Biochemist: The target is the ribonuclease P protein component from Ignavibacteria: MKRFSFGKNERIKEKKLFEELYTSGKVSISNNKKIKAVHFLIESADVVFPKVAVAVSKKAGNAFWRNRIKRLLREAYRLNKLPVSSFCIEKKKQLFIVFSPFLLNQKDHKTIGLLDIMPGVQEILSAIIRNDEK

The starting minibinder is: MSEALKKIVEDIENLMFLIKEAKEDFEMAIKSAEEAKEKVKKGGGKDLEKALELLDDAEQEAFDFLRGLITTKNMTRNIADAIEEQL

The predicted pose of the binder on its target:
Amino acid sequence: MKRFSFGKNERIKEKKLFEELYTSGKVSISNNKKIKAVHFLIESADVVFPKVAVAVSKKAGNAFWRNRIKRLLREAYRLNKLPVSSFCIEKKKQLFIVFSPFLLNQKDHKTIGLLDIMPGVQEILSAIIRNDEK
Amino acid sequence: MSEALKKIVEDIENLMFLIKEAKEDFEMAIKSAEEAKEKVKKGGGKDLEKALELLDDAEQEAFDFLRGLITTKNMTRNIADAIEEQL
Repeated sequence: MKRFSFGKNERIKEKKLFEELYTSGKVSISNNKKIKAVHFLIESADVVFPKVAVAVSKKAGNAFWRNRIKRLLREAYRLNKLPVSSFCIEKKKQLFIVFSPFLLNQKDHKTIGLLDIMPGVQEILSAIIRNDEK
Repeated sequence: MSEALKKIVEDIENLMFLIKEAKEDFEMAIKSAEEAKEKVKKGGGKDLEKALELLDDAEQEAFDFLRGLITTKNMTRNIADAIEEQL
């Protein structure tokens, strides 16, 4: 179980994250319908890199399955982060994104690997870049 | 039908699924809370420990529901904006 250890400043940041997701979040669902994300972009002069979180609902599977999905989502992001990180720096925008499975669950996908996850993550990240340049 | 309208139709179908998923999260939270209530009524030490576990479950399920509602609300707005671009 991942323990949330929140100090005062960390709780303030989480509250602001909820407010921005509620106000301006954009929803993306990959074409294969395995991955969804909610993201927002904020103008910022001091962008270091995108802020990424992963969320997997309790109903999607048991703790082992859910933790594997979280690990795979983080790995898929890590392997594909350079273009979106460069975009954020160039455009002076801070990206916040939360990745989740959309139609993935343990019942229908007992065995799952990076190849099931990465195409959707890559597609969503590419779309964020493409849609902002419009 | 145009490609833009086909995309909008697909997004509405995905929205309908997201609403269904949030409803299920909500129902799971209700069930966890009901079970916690029954354990508290028994009142033993082990019952109260189980009630705390069930309330932790209900809290997480309520959080899943909240995320589902935020996603649903945002997707509804995104779809409405896409429709407005066709007018």

Structural biologist: All the structures and outcomes here are computed predictions, untested by experiment.

Biochemist: Would you expect Glu21→Arg + Asp57→Gly + Asp64→Leu to loosen this binder's hold on the target?

Structural biologist: Yes, the predicted hold loosens greatly. Binder Glu21 and Asp57 form salt bridges with target Lys59 and Lys58, respectively, while Asp64 hydrogen-bonds to target Ser57 and the Lys58 backbone. The variant cannot be placed reliably, plausibly because it strips acids from beside a positively charged patch.

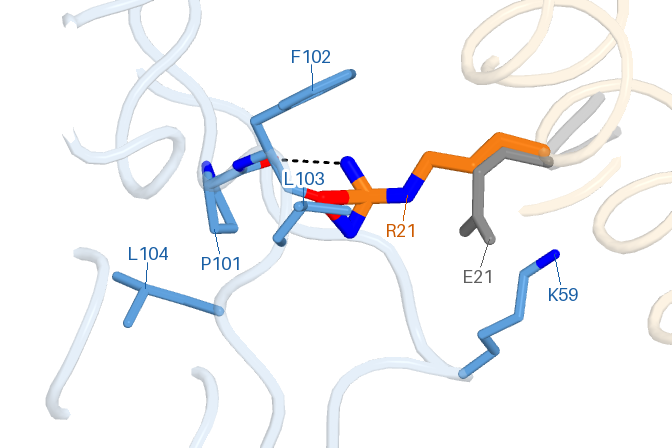
Glu21→Arg, with the old side chain gray, the new one orange and target residues, including Lys59 and Phe102, blue. In every panel, a dashed line is a polar contact in that particular model; the description keeps to bonds found in a majority of the models.

Biochemist: Does Lys73→Phe + Asn78→Trp enhance binding?

Structural biologist: No, it sharply reduces predicted binding. Binder Lys73 and Asn78 hydrogen-bond to the backbone of target Tyr22 and Val27, respectively. Bulky rings may be unable to replace those bonds, though the variant's position is too uncertain to tell.

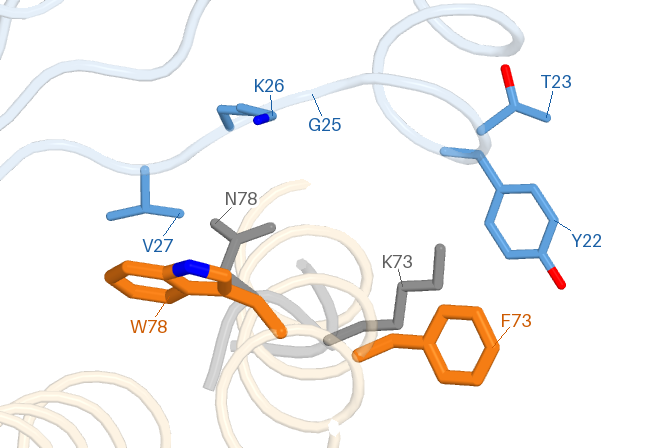
Asn78→Trp and Lys73→Phe, with target Tyr22, Lys26 and Val27.

Biochemist: Claim: Phe17→Trp + Glu61→Asp + Asp81→Thr improves on the starting binder. Agree or disagree?

Structural biologist: Disagree; it is predicted to bind worse. Binder Phe17 rests against target Phe102 and Leu103, Glu61 pairs with target Lys58, and Asp81 only grazes target Lys26. No dependable arrangement emerges for the variant, so the cause remains open.

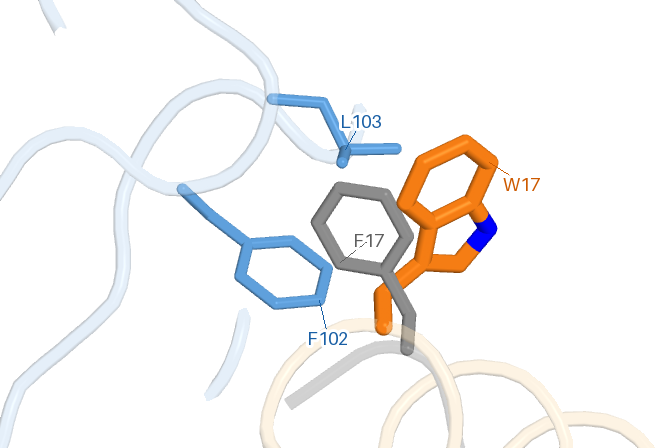
Phe17→Trp, with target Phe102 and Leu103.

Biochemist: How does Phe17→Val + Asn78→Gln affect affinity?

Structural biologist: Predicted affinity increases, making this the current lead. Binder Val17 keeps target Phe102 but loses Leu103. Gln78 retains the bond to target Val27's backbone and adds packing against Lys26 and Val27, so its extra reach may help. Elsewhere, binder Asn74 gains a bond to target Gly25's backbone, and Leu18 loses target Lys36.

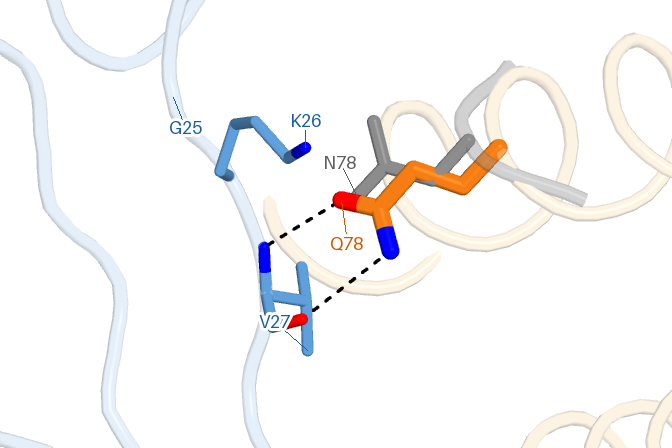
Asn78→Gln, with target Gly25, Lys26 and Val27.

Biochemist: Does Asn14→Val + Arg67→Ala + Gln78→Asp weaken binding?

Structural biologist: Yes, severely in the prediction, which finds no trustworthy placement. In the current lead, Asn14 hydrogen-bonds to target Lys33, Arg67 touches target Ala55, and Gln78 bonds to target Val27's backbone. Valine's side chain cannot hydrogen-bond, alanine has little reach and aspartate lacks an amide donor, so any could contribute.

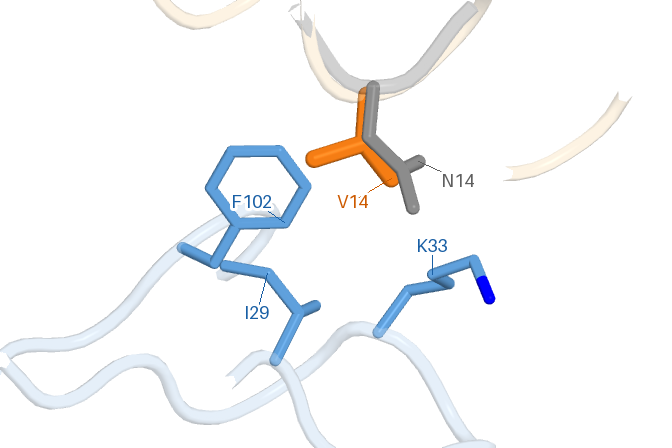
Asn14→Val, with target Ile29, Lys33 and Phe102.

Biochemist: Would Glu10→Trp + Asn14→Tyr bind less well than the current lead?

Structural biologist: Yes, it is expected to bind less well. Binder position 10 only skims target Lys33 either way. Tyr14 preserves the contacts with target Ile29 and Phe102 and the bond to Lys33, even adding packing there. These contacts don't explain the decline.

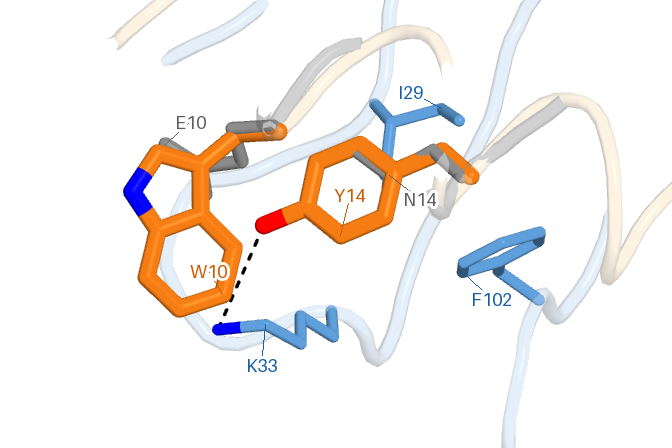
Asn14→Tyr and Glu10→Trp, with target Ile29, Lys33 and Phe102.

Biochemist: Would you expect Leu18→Ile + Asn74→His + Met75→Val to loosen the hold?

Structural biologist: Yes, the modelled hold loosens. Binder Ile18 still meets target Phe102, and His74 adds contacts with target Tyr22 and Val27. However, Val75 no longer reaches target Ile29, and Gln78 loses its packing against target Val27. Thinner coverage of that strand may outweigh the gains.

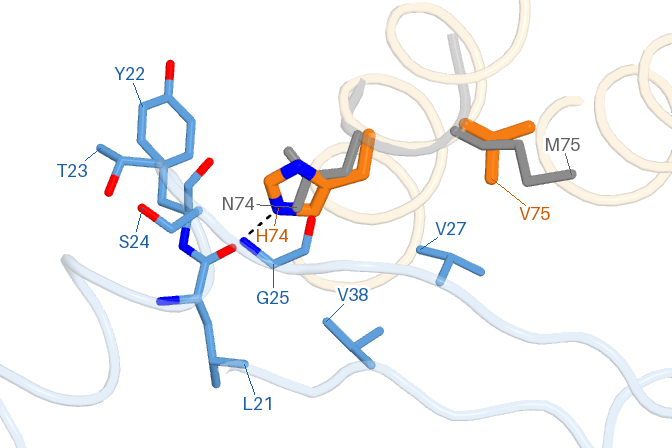
Asn74→His and Met75→Val, with target Leu21, Tyr22, Gly25 and Val27.

Biochemist: Does Leu18→Gly + Lys73→Tyr enhance binding?

Structural biologist: No, it reduces computed binding. Binder Gly18 nearly loses contact with target Phe102, and glycine tends to destabilize helices. Tyr73 still lies against target Tyr22 but lacks lysine's bond to its backbone. Either loss could matter.

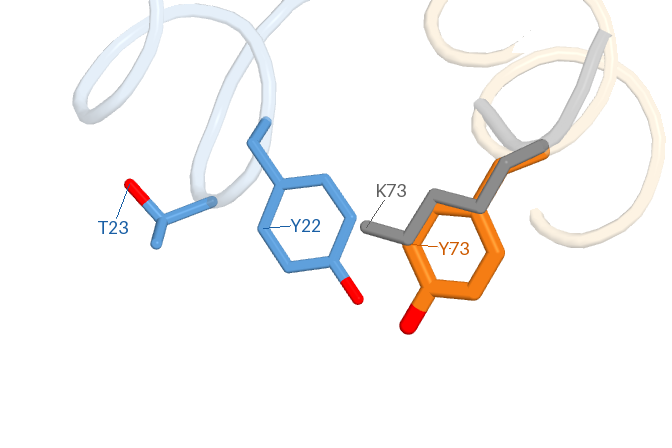
Lys73→Tyr, with target Tyr22 and Thr23.

Biochemist: Claim: Glu24→Gln + Gln60→Lys binds better than the current lead. Agree or disagree?

Structural biologist: Disagree; it is predicted to be about equal, so the current lead stays. Binder position 24 still touches target Lys59, while position 60 keeps target Lys58 and loses Arg3. Neither original residue makes a salt bridge, which may explain the tolerance.

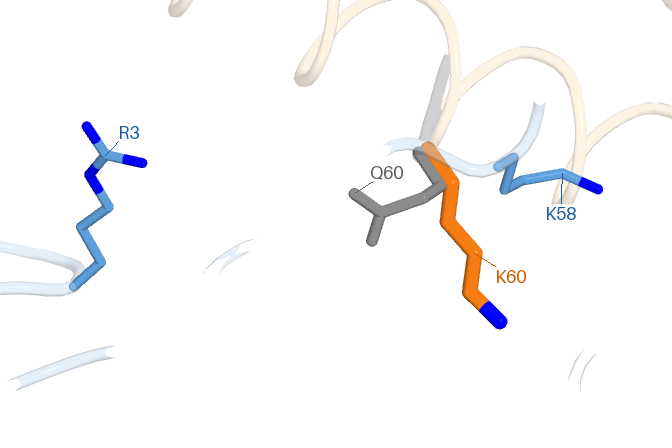
Gln60→Lys, with target Arg3 and Lys58.

Biochemist: What does Glu24→Gly + Asp25→Pro + Phe63→Tyr do to affinity?

Structural biologist: Predicted affinity falls steeply. Binder positions 21, 24 and 25 all stop packing against target Lys59, and position 63 trades a glancing contact with target Glu14 for one with Phe18. Binder Asp64 also loses its bond to target Lys58, and Arg67 leaves target Ala55. Adjacent glycine and proline probably distort the binder's first helix.

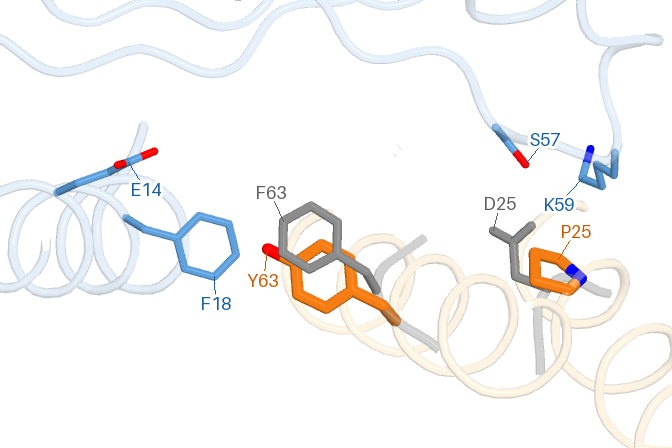
Phe63→Tyr and Asp25→Pro, with target Glu14, Phe18, Ser57 and Lys59.

Biochemist: Does Glu21→Gln + Asp64→Asn weaken binding?

Structural biologist: Yes, predicted binding weakens. Binder Gln21 gives up the salt bridge to target Lys59 but hydrogen-bonds with Lys59 and the Phe102 backbone. Asn64 loses the bond to target Lys58's backbone and scarcely reaches Ser57. Binder Asp25, Asp57 and Gln60 also lose packing against these lysines, suggesting the whole patch loosens.

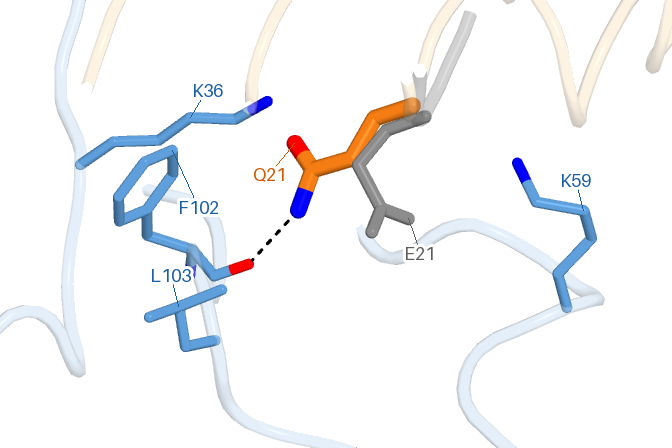
Glu21→Gln, with target Lys36, Lys59, Phe102 and Leu103.

Biochemist: Would Arg67→Lys + Lys73→Met bind less well than the current lead?

Structural biologist: Yes, far less well, as modelled. Binder Lys67 hardly reaches target Ala55, where arginine rests. Met73 stays against target Tyr22 but loses the backbone hydrogen bond. Both losses may count, though they don't obviously account for so large a drop.

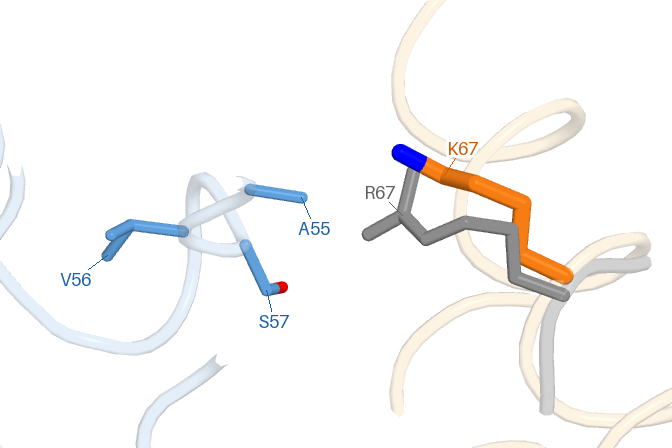
Arg67→Lys, with target Ala55, Val56 and Ser57.

Biochemist: Would you expect Leu18→Asp + Arg67→Lys to loosen the hold?

Structural biologist: Yes, the predicted hold loosens. Binder Asp18 exchanges packing against target Phe102 for a salt bridge with Lys36, and Lys67 again falls almost clear of target Ala55. The new charge pair apparently fails to repay the lost packing.

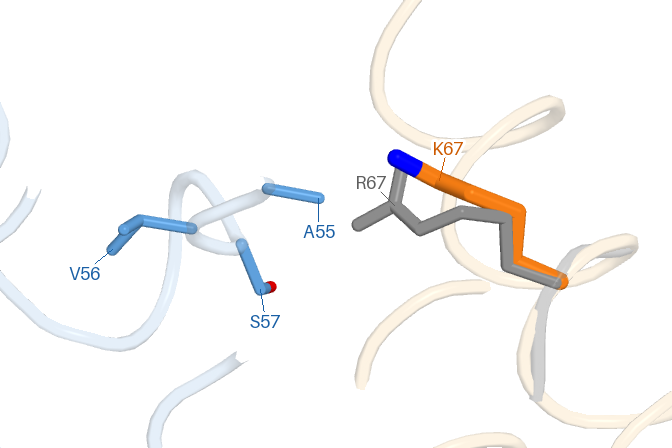
Arg67→Lys, with the target segment from Ala55 to Ser57.

Biochemist: Does Thr71→Asn + Gln78→Asn enhance binding?

Structural biologist: No, it reduces modelled binding. Binder Thr71 contacts target Val27 and Val38, whereas the more polar Asn71 keeps only Val27. The shortened Asn78 merely brushes target Lys26 and Val27, without the backbone bond. Both changes seem to weaken the fit against the target's strands.

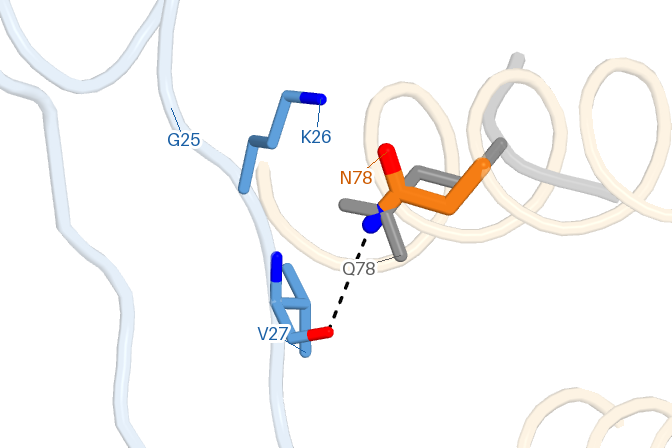
Gln78→Asn, with target Gly25, Lys26 and Val27.

Biochemist: Claim: Gln60→Glu + Asn74→His + Gln78→Asn beats the current lead. Agree or disagree?

Structural biologist: Disagree; it is computed to bind worse. Binder Glu60 loses target Arg3 but gains a salt bridge with target Arg66, and His74 spreads across target Tyr22 through Gly25. Asn78 keeps its backbone bond but loses packing against target Lys26 and Val27, a possible cost that this combination cannot isolate.

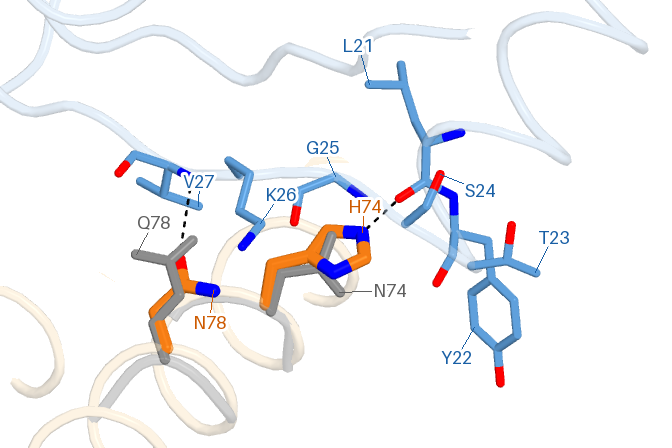
Asn74→His and Gln78→Asn, with target Leu21 through Val27.

Biochemist: Evaluate the effect of Glu21→Gln + Met75→Phe on affinity.

Structural biologist: Predicted affinity increases, and both mutations join the current lead. Binder Gln21 loses its salt bridge but stays against target Lys59, adding packing and a backbone hydrogen bond with Phe102. Phe75 covers target Val27 and Ile29 as methionine does, perhaps more snugly. Gln21 also appears in the poorer variant with Asn64, so its partner mutation seems to matter.

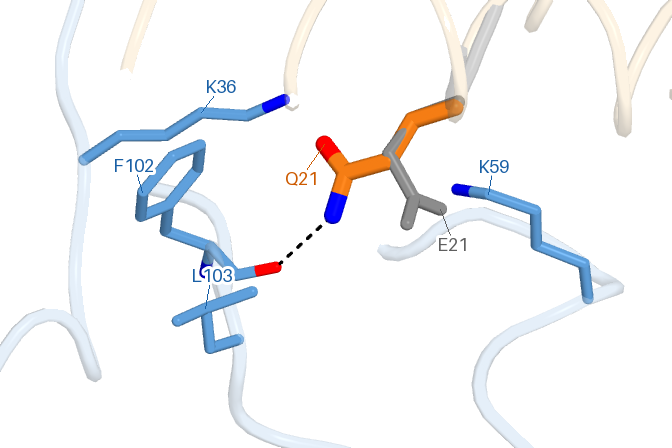
Glu21→Gln, with target residues including Lys59 and Phe102.

Biochemist: Does Val17→Tyr + Glu61→Ser + Arg67→Phe weaken binding?

Structural biologist: No, it strengthens predicted binding, and all three carry forward. Where binder Arg67 meets only target Ala55, Phe67 also reaches Phe18, Val38 and Val98, a hydrophobic surface suited to an aromatic ring. Tyr17 adds target Leu103 to Phe102, and binder Phe63 gains target Phe4. Together these plausibly outweigh Ser61 withdrawing from target Lys58 and Asn74 losing packing against target Gly25.

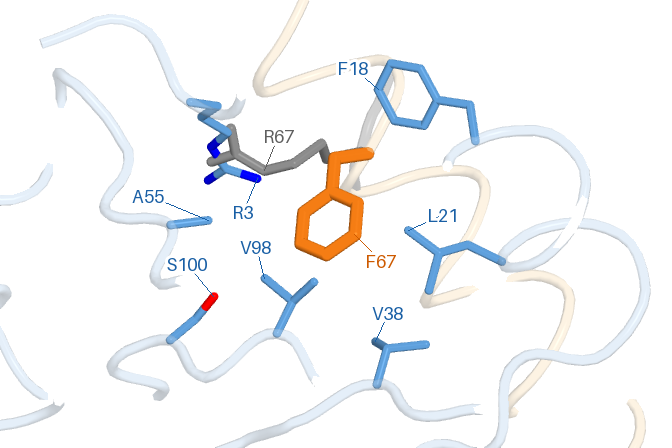
Arg67→Phe, with target Phe18, Val38, Ala55 and Val98.

Biochemist: Would Gln60→Gly + Lys73→Arg + Gln78→Asn bind less well than the current lead?

Structural biologist: Yes, the prediction is weaker binding. Binder Gly60 keeps little contact with target Lys58. Arg73 hydrogen-bonds to target Tyr22, but no longer to its backbone, and Asn78 again loses packing against target Lys26 and Val27. Each could contribute.

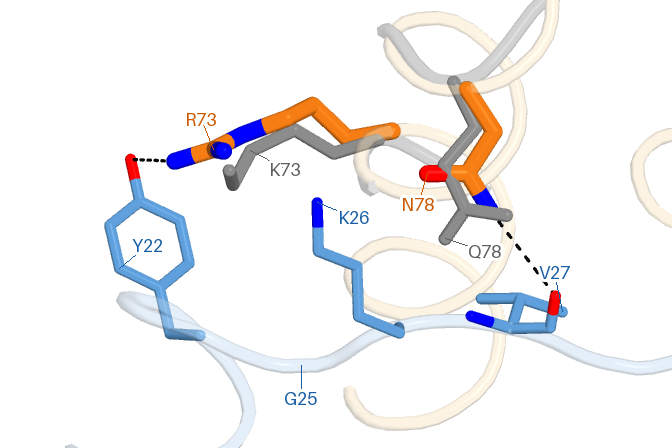
Gln78→Asn and Lys73→Arg, with target Tyr22, Lys26 and Val27.

Biochemist: Which design is best overall?

Structural biologist: The one differing from the start by Phe17→Tyr + Glu21→Gln + Glu61→Ser + Arg67→Phe + Met75→Phe + Asn78→Gln, which is predicted to bind far better: MSEALKKIVEDIENLMYLIKQAKEDFEMAIKSAEEAKEKVKKGGGKDLEKALELLDDAEQSAFDFLFGLITTKNFTRQIADAIEEQL

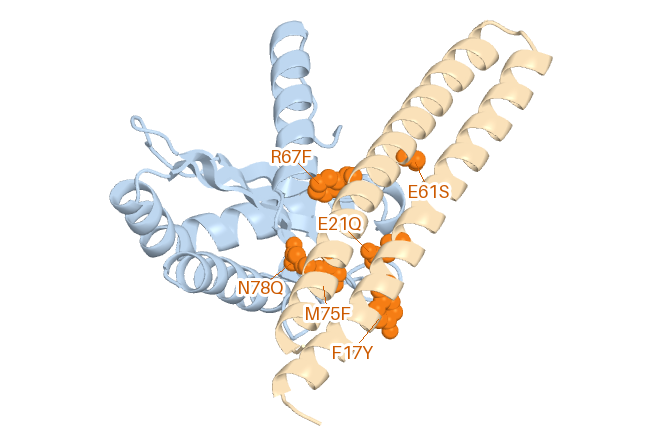
The final complex, with the target pale blue, the binder pale orange and side chains differing from the start as orange spheres.

Biochemist: What does this target want from a binder?

Structural biologist: The predictions favor a largely hydrophobic face on the binder's second helix. Leu66, Phe67 and Ile70 gather around target Phe18, with the Phe67 ring extending to target Val38, Ala55 and Val98, while Thr71 and Phe75 cover target Val27. On the first helix, they favor aromatic Tyr17, nonpolar Leu18 and the amides Asn14 and Gln21 around target Phe102.

They also favor hydrogen-bond donors of suitable length, binder Lys73, Asn74 and Gln78, along the target backbone from Leu21 to Val27, and the acids Asp25, Asp57 and Asp64 beside target Ser57, Lys58 and Lys59.

Because the mutations come in groups, individual preferences remain inferences. Still, the predictions disfavor variants that replace binder Asp64 or Lys73, shorten Gln78, or put glycine or proline into the contacting helices.